Scientist: The target is a DUF4352 domain-containing protein from the Mycobacterium simiae complex.

Target sequence: MVVLGFIGIAVLVDIGEHHSDATFTPRPNPTSDAGSTNQAVSDGTLTFTVTGVEEENSLGVSKPRGRFVIVDVTVKNTSKQEHTFQVNDQMLIGSNGAKYRADWLAATSINNENTLLLTLGPGFSAKYRLPFDLPSDIGPAKIELHDSALSGGATVKLS

Starting binder: SLKEIKRLFVEFQRALKKLMIKLADKGELDKVDFVPPKLNEGEETVELEIGVEGEEAFYVMNAEETKEAIEEIRELVAQ

The two are predicted to dock like this:
């Protein structure tokens, strides 16, 4: 048992999880564009358009600790080279200011091809649904979208 | 190559998902805390952090190590 022998042990043990303490109530922002944020934003190589925000209580085998907030994004490669969008580079900013990563099990359940990578040729676009597990009293404030792990990101208001 | 590590990443994340489904079917999914697997394109590695019962391990795997990890996961799923 070389690389993943520890995973075999993990199946037999109970683990504790530490997440952000969600003791405050999110404040809705009625002056934000909550219906559609259909403005293209760019992080250099990729151009993103947020097309919707939905909520769900479960997605496949993934059960949230709070609820799933799903951000629908159209991703377009506006460069001249093939580029890969990674689900795990994307961050939701909650009404509490905390950053949340997408739930990767949920993402693989609600997107085509069962993958965390979306590879696009030049000029091609595709839709991706980004699910985030948010405490029930934390609202989605912004999403920070990245064309790479080290990019500066493009931010879109969600509320 | 970057193309090869990308292919292995997808294969790895799919294998890991099958393991997580098996754990869920056994009522054991709560026992494991996986940080999402991540591709490091610059280093051509697959990264995985796993927490179990207060023990934490961080794996950084090149292509060959990722192939080995995929096979180990498939064996665990087959049990």
């Amino acid at each position: 048992m070389v690389v993943l022998g520890f995973i075999g042990i993990a199946v037999l043990v109970d683990i504790g999880e530490h997440h952000s303490d969600a003791t405050f109530t999110p404040r809705p922002n009625p002056t934000s564009d909550a219906g559609s944020t259909n403005q293209a934003v760019s992080d250099g190589t990729l151009t993103f358009t947020v097309t919707g925000v939905e909520e769900e209580n479960s997605l496949g085998v993934s059960k949230p600790r709070g609820r799933f907030v799903i951000v629908d994004v159209t991703v377009k490669n506006t460069s001249k080279q093939e580029h890969t969008f990674q689900v795990n580079d994307q961050m939701l900013i909650g009404s509490n200011g905390a950053k949340y990563r997408a739930d990767w099990l949920a993402a693989t359940s609600i997107n085509n091809e069962n993958t965390l990578l979306l590879t696009l040729g030049p000029g091609f676009s595709a839709k991706y649904r980004l699910p985030f597990d948010l405490p029930s009293d934390i609202g989605p404030a912004k999403i920070e979208l990245h064309d790479s792990a080290l990019s500066g990101g493009a931010t879109v208001k969600l509320s | 190559s970057l193309k090869e590590i990308k292919r292995l990443f997808v294969e790895f994340q799919r294998a890991l998902k099958k393991l997580m489904i098996k754990l869920a079917d056994k009522g054991e999914l709560d026992k494991v805390d996986f940080v999402p697997p991540k591709l490091n394109e610059g280093e051509e590695t697959v990264e995985l952090e796993i927490g179990v019962e207060g023990e934490e391990a961080f794996y950084v795997m090149n292509a060959e190590e990722t192939k080995e990890a995929i096979e180990e996961i498939r064996e665990l799923v087959a049990q």

All structures and binding effects here come from calculation, not measurement.

Scientist: What happens with binder Val35 to Leu, in the first strand, plus Leu76 to Ile, in the second helix?

Colleague: The pair is predicted to improve binding and becomes the reference. Leu35 grazes target Arg101 and Trp104, which valine did not reach, while Ile76 gives up leucine's contact with target Ile7. The binder resettles, bringing its Tyr59 against target Phe6. This mutant alone cannot divide the credit.

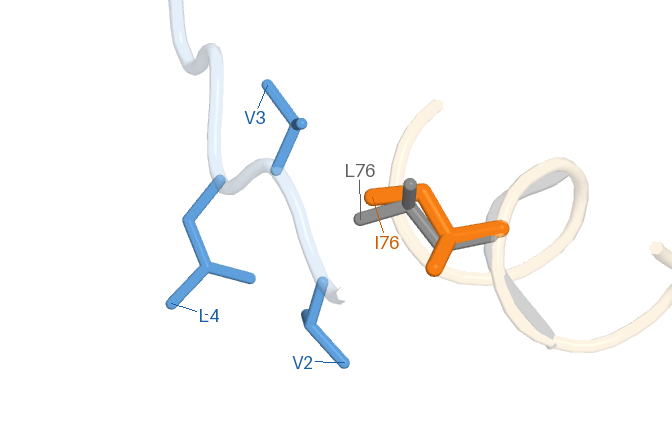
Leu76 to Ile near target Val2, Val3 and Leu4, with the old side chain gray, the new one orange and target residues blue. Only one of the repeated predictions is pictured each time, with dashes for its possible hydrogen bonds; the text counts only contacts that most of the models share.

Scientist: And Val52 to Ile, in the second strand?

Colleague: It scores far below the reference. Isoleucine reaches target Ala10, where valine had no lasting contact, but binder Val10 leaves target Leu117, and binder Arg14 loses its hydrogen bond to the target's Asn114 backbone. The added bulk may unseat the first helix.

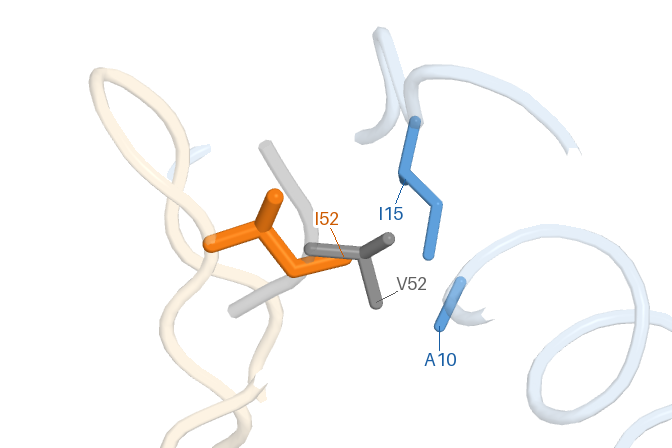
Val52 to Ile, with target Ala10 and Ile15.

Scientist: What about returning Ile76 to Leu, keeping Leu35?

Colleague: That is strongly disfavored by the calculation. Leucine touches target Phe6, but the binder moves and its Gln13 loses a hydrogen bond to the target's Leu116 backbone. Isoleucine has no persistent target contact, so its advantage may lie in how it positions the binder.

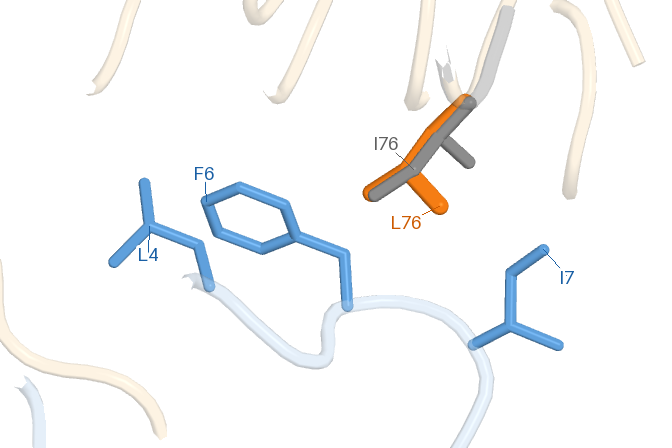
Ile76 to Leu, with target Leu4, Phe6 and Ile7.

Scientist: Take Arg14 to Asn, in the first helix, with Glu72 to Met, in the second.

Colleague: This mutant is expected to be a weaker binder. Arginine hydrogen-bonded to the target backbone at Glu113 and Asn114, and the shorter asparagine does not. Met72 rests against target Leu12, replacing glutamate's glancing contacts from Leu4 to Ile7. Binder Lys17 also loses its bond to target Asn114. Either mutation could be responsible.

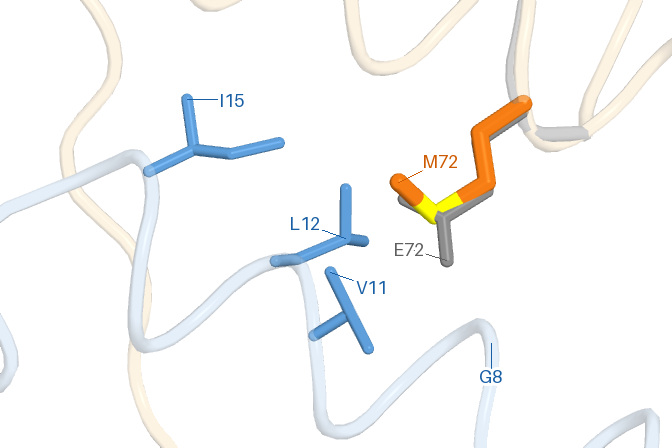
Glu72 to Met, with target Gly8, Val11, Leu12 and Ile15.

Scientist: How does Lys17 to Arg fare in the first helix?

Colleague: It is far inferior by the score, despite keeping the charge. Lysine hydrogen-bonded to target Thr108 and Asn114; arginine bonds to Thr108 and Ser109. Binder Gln13 and Arg14 lose their bonds to the target backbone at Leu116 and Asn114, suggesting that the larger guanidinium group displaces its neighbors.

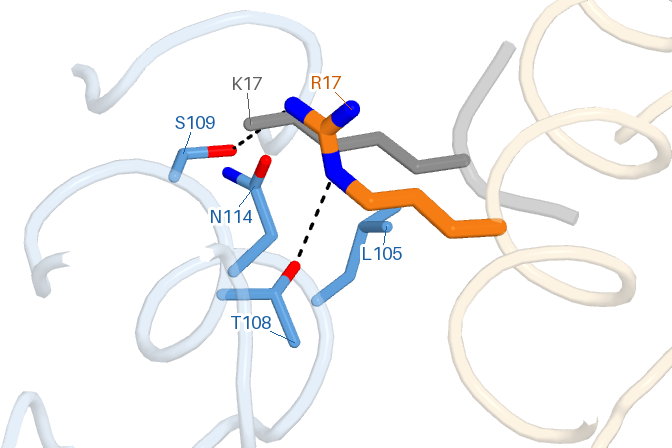
Lys17 to Arg, with target Leu105, Thr108, Ser109 and Asn114.

Scientist: And Phe9 to Gln, in the same helix?

Colleague: It is predicted to impair binding severely, and no reliable placement of the binder emerges. The ring lay against target Leu116 and Leu117, a greasy patch that a polar amide probably covers poorly.

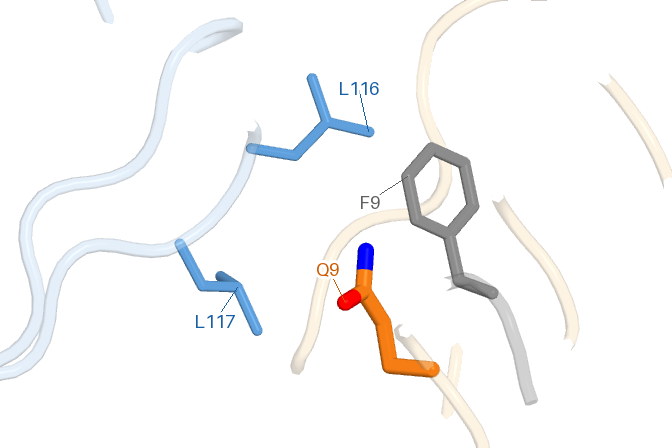
Phe9 to Gln, with target Leu116 and Leu117.

Scientist: What does Leu39 to Phe do in the first strand?

Colleague: The mutant scores below the reference. It keeps the backbone hydrogen bond to target Gln86 and adds packing against that residue. As the binder adjusts, its Ile76 meets target Phe6 while its Tyr59 leaves it. These exchanges do not clearly explain the decline.

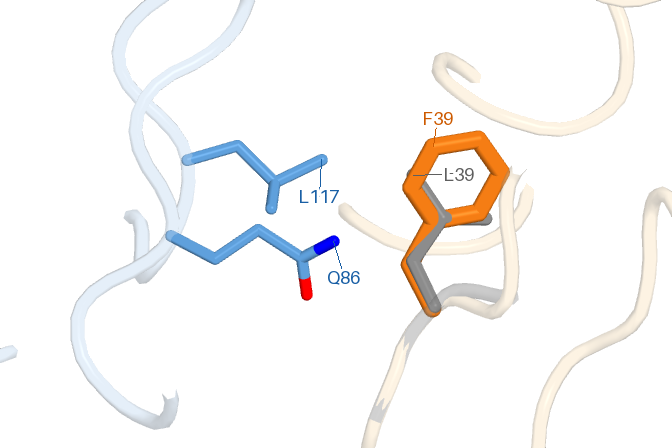
Leu39 to Phe, with target Gln86 and Leu117.

Scientist: Suppose we combine Lys17 to Gln with Ala69 to Val, in the second helix.

Colleague: The calculation heavily disfavors them, and the binding geometry becomes uncertain. Glutamine removes the charge and some reach from a residue that engaged target Leu105, Thr108 and Asn114. Ala69 had no regular target contact, but valine could disturb its helix, so the blame stays unassigned.

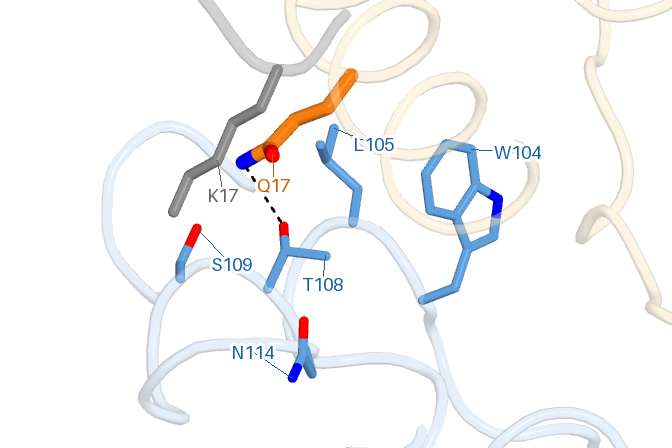
Lys17 to Gln, with target Trp104, Leu105, Thr108, Ser109 and Asn114.

Scientist: What about Leu35 back to Val, with Glu65 to Val in the second helix?

Colleague: A much weaker binder is expected. Val35 loses leucine's light touch on target Arg101 and Trp104, and binder Phe34 loses its backbone hydrogen bond to Trp104. Neither residue at 65 holds a target contact. Leucine may steady the strand, though the second mutation clouds that inference.

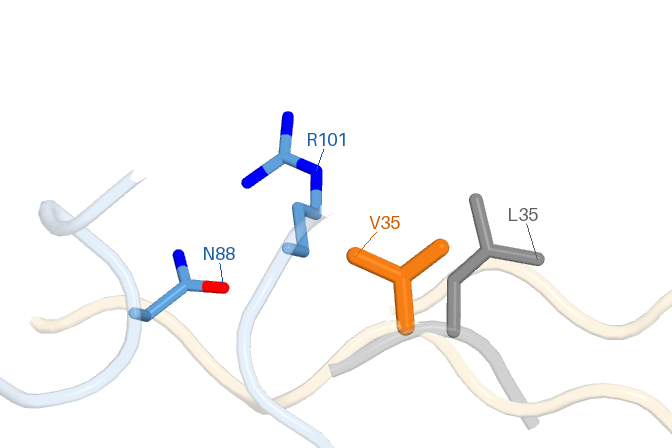
Leu35 to Val, with target Asn88 and Arg101.

Scientist: Consider Lys6 to Asn, in the first helix, with Lys38 to Tyr, in the first strand.

Colleague: Together they are inferior by the score. Lys6 made a salt bridge with target Glu82 and a hydrogen bond to Thr84; asparagine makes neither. Tyr38 keeps the contact with target Asn88, adds Gln86 and hydrogen-bonds to Asp89. The lost charge pair may outweigh those gains, but neither mutation is tested alone.

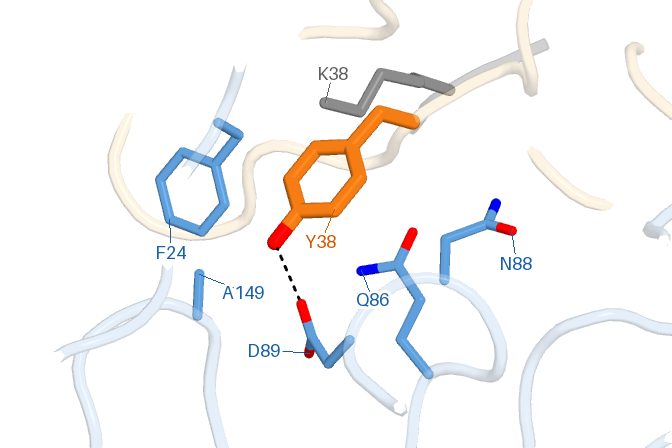
Lys38 to Tyr, with target Gln86, Asn88 and Asp89.

Scientist: And Pro36 to Tyr, in that strand?

Colleague: It scores above the reference and replaces it. Proline touched target Asn88 and Trp104, whereas tyrosine lies against Arg101 and Trp104, both good partners for an aromatic ring. Binder Leu35 now nestles against Trp104 and takes over Phe34's backbone bond to it, while binder Glu49 forms a salt bridge with Arg101. These gains seem to outweigh lost packing at target Leu116 and Leu117.

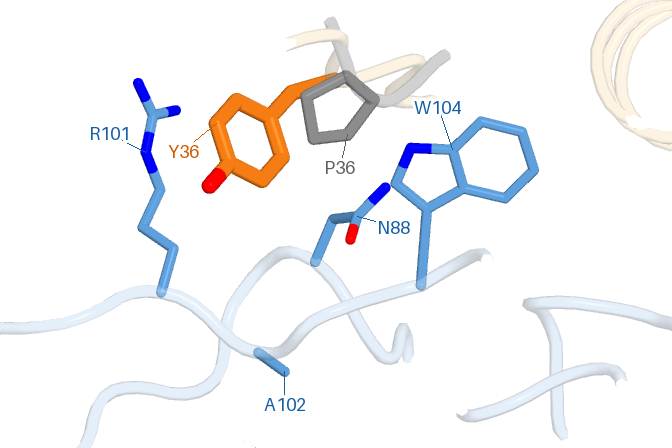
Pro36 to Tyr, with target Asn88, Arg101, Ala102 and Trp104.

Scientist: On that background, what about Asp33 to Tyr, in the same strand, with Leu39 to Phe?

Colleague: The score is essentially level, so the reference stays. Tyr33 makes a backbone hydrogen bond to target Arg65, which aspartate only brushed. Phe39 keeps its bond to target Gln86 and reaches Leu117. However, binder Lys17 loses its bond to target Asn114, and gains and losses may cancel.

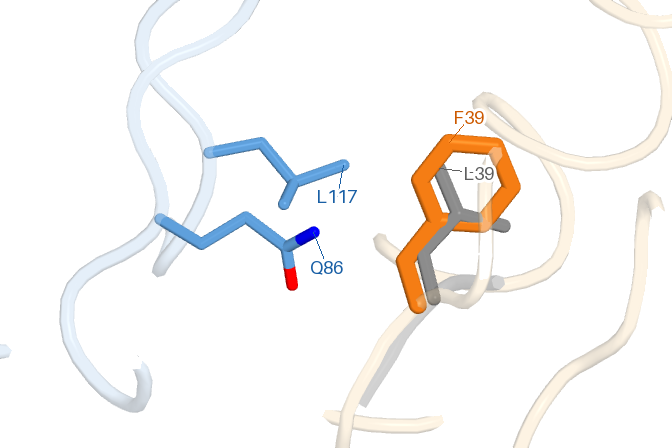
Leu39 to Phe, with target Gln86 and Leu117.

Scientist: And Leu39 to Glu, with Glu53 to Asp in a loop?

Colleague: The combination is predicted to impair binding. The backbone bond to target Gln86 survives, and neither acid at 53 engages the target, but binder Lys6 loses its bond to target Thr84. A charge near target Leu117 may be unwelcome, although the contacts leave the cause open.

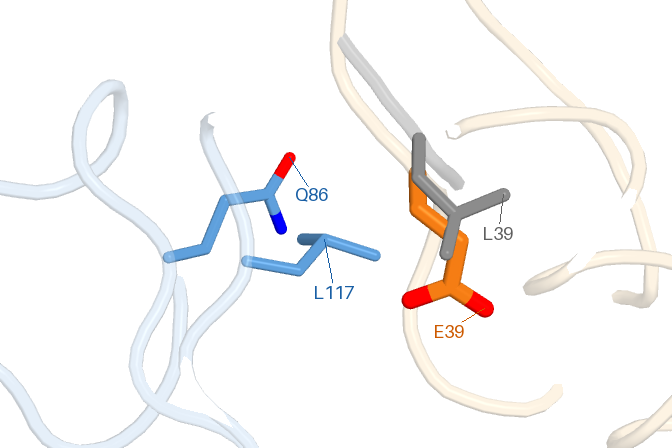
Leu39 to Glu, with target Gln86 and Leu117.

Scientist: What happens with Tyr59 to Phe, in the third strand?

Colleague: It is far superior by the score and becomes the reference. Tyrosine touched target Val2 and Phe6; without the hydroxyl, the ring sits against Ile9, Leu12 and Val13, a hydrophobic helix face that plausibly prefers a wholly nonpolar partner. The binder rearranges, its Gln13 hydrogen-bonding to target Trp104 and its Arg14 forming a salt bridge with Glu113. Some contacts go, including binder Lys6's bond to target Thr84.

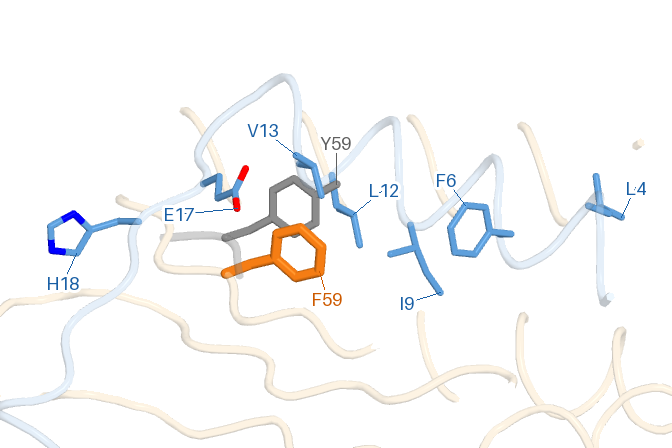
Tyr59 to Phe, with target Phe6, Ile9, Leu12 and Val13.

Scientist: How about Leu48 to Tyr, in the second strand?

Colleague: It falls far below the reference in score. Neither side chain holds on to the target, so the effect is probably indirect, perhaps through the binder's own packing. In the altered arrangement, binder Gln13 parts from target Trp104 and binder Lys6 from Leu117, though some older contacts return.

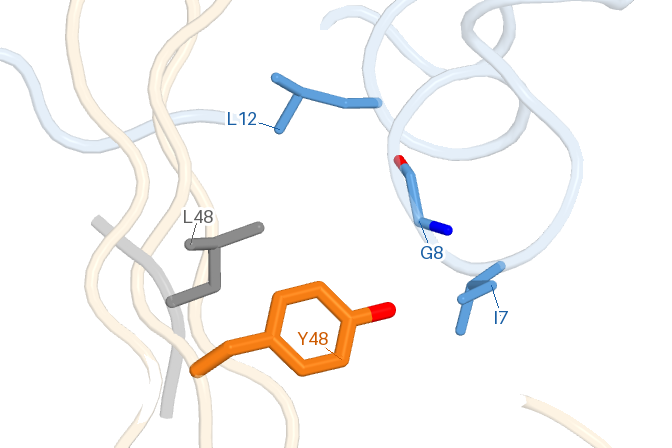
Leu48 to Tyr, with target Ile7, Gly8 and Leu12.

Scientist: And Phe59 to Leu?

Colleague: Leucine is expected to give a much weaker binder. It still touches target Ile9 and Val13 but misses Leu12, and binder Gln13 again leaves target Trp104. Being nonpolar is apparently insufficient; the ring's size and shape seem to matter too.

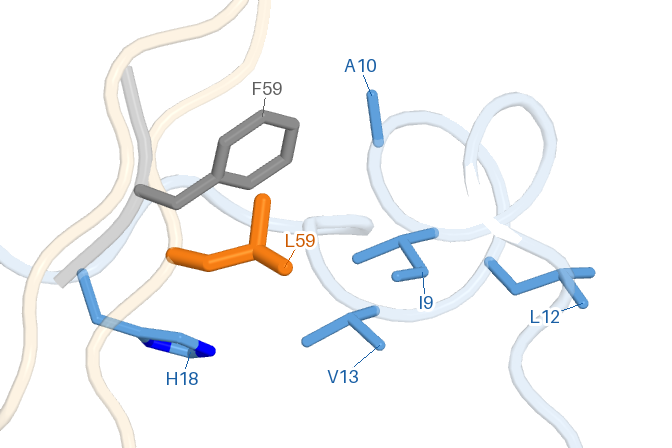
Phe59 to Leu, with target Ile9, Leu12 and Val13.

Scientist: Which design comes out best overall?

Colleague: The one carrying Val35 to Leu, Pro36 to Tyr, Tyr59 to Phe and Leu76 to Ile. It scores far above the start, with a confidently predicted interface.

Final binder: SLKEIKRLFVEFQRALKKLMIKLADKGELDKVDFLYPKLNEGEETVELEIGVEGEEAFFVMNAEETKEAIEEIREIVAQ

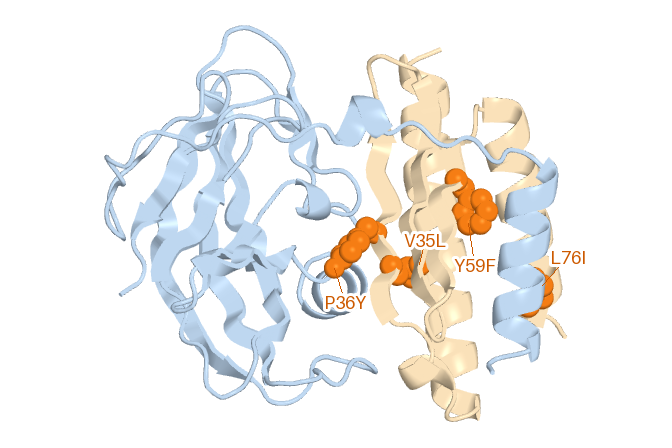
The final complex, with the target pale blue, the binder pale orange and side chains that differ from the start as orange spheres.

Scientist: So what does this target want from a binder?

Colleague: The predictions favor nonpolar cover in several places: binder Phe59 against target Ile9, Leu12 and Val13, binder Phe9 against Leu117, and binder Leu35 and Tyr36 around Trp104 and Arg101. Binder Pro37 and Leu39 supply backbone hydrogen bonds to target Asn88 and Gln86.

The favored design also keeps long polar side chains on its first helix: Lys6 for target Glu82, Gln13 for Trp104 and the Leu116 backbone, Arg14 for Glu113, and Lys17 for Thr108. The support for Lys6 and Arg14 comes from contacts and paired mutations, so it is less certain.

The calculation favors keeping Ile76 over leucine, and avoiding glutamine at 9, arginine at 17, tyrosine or leucine at 59, and the bulkier Tyr48 and Ile52. A new local contact is often a poor trade when the first helix loses its hydrogen bonds to the target.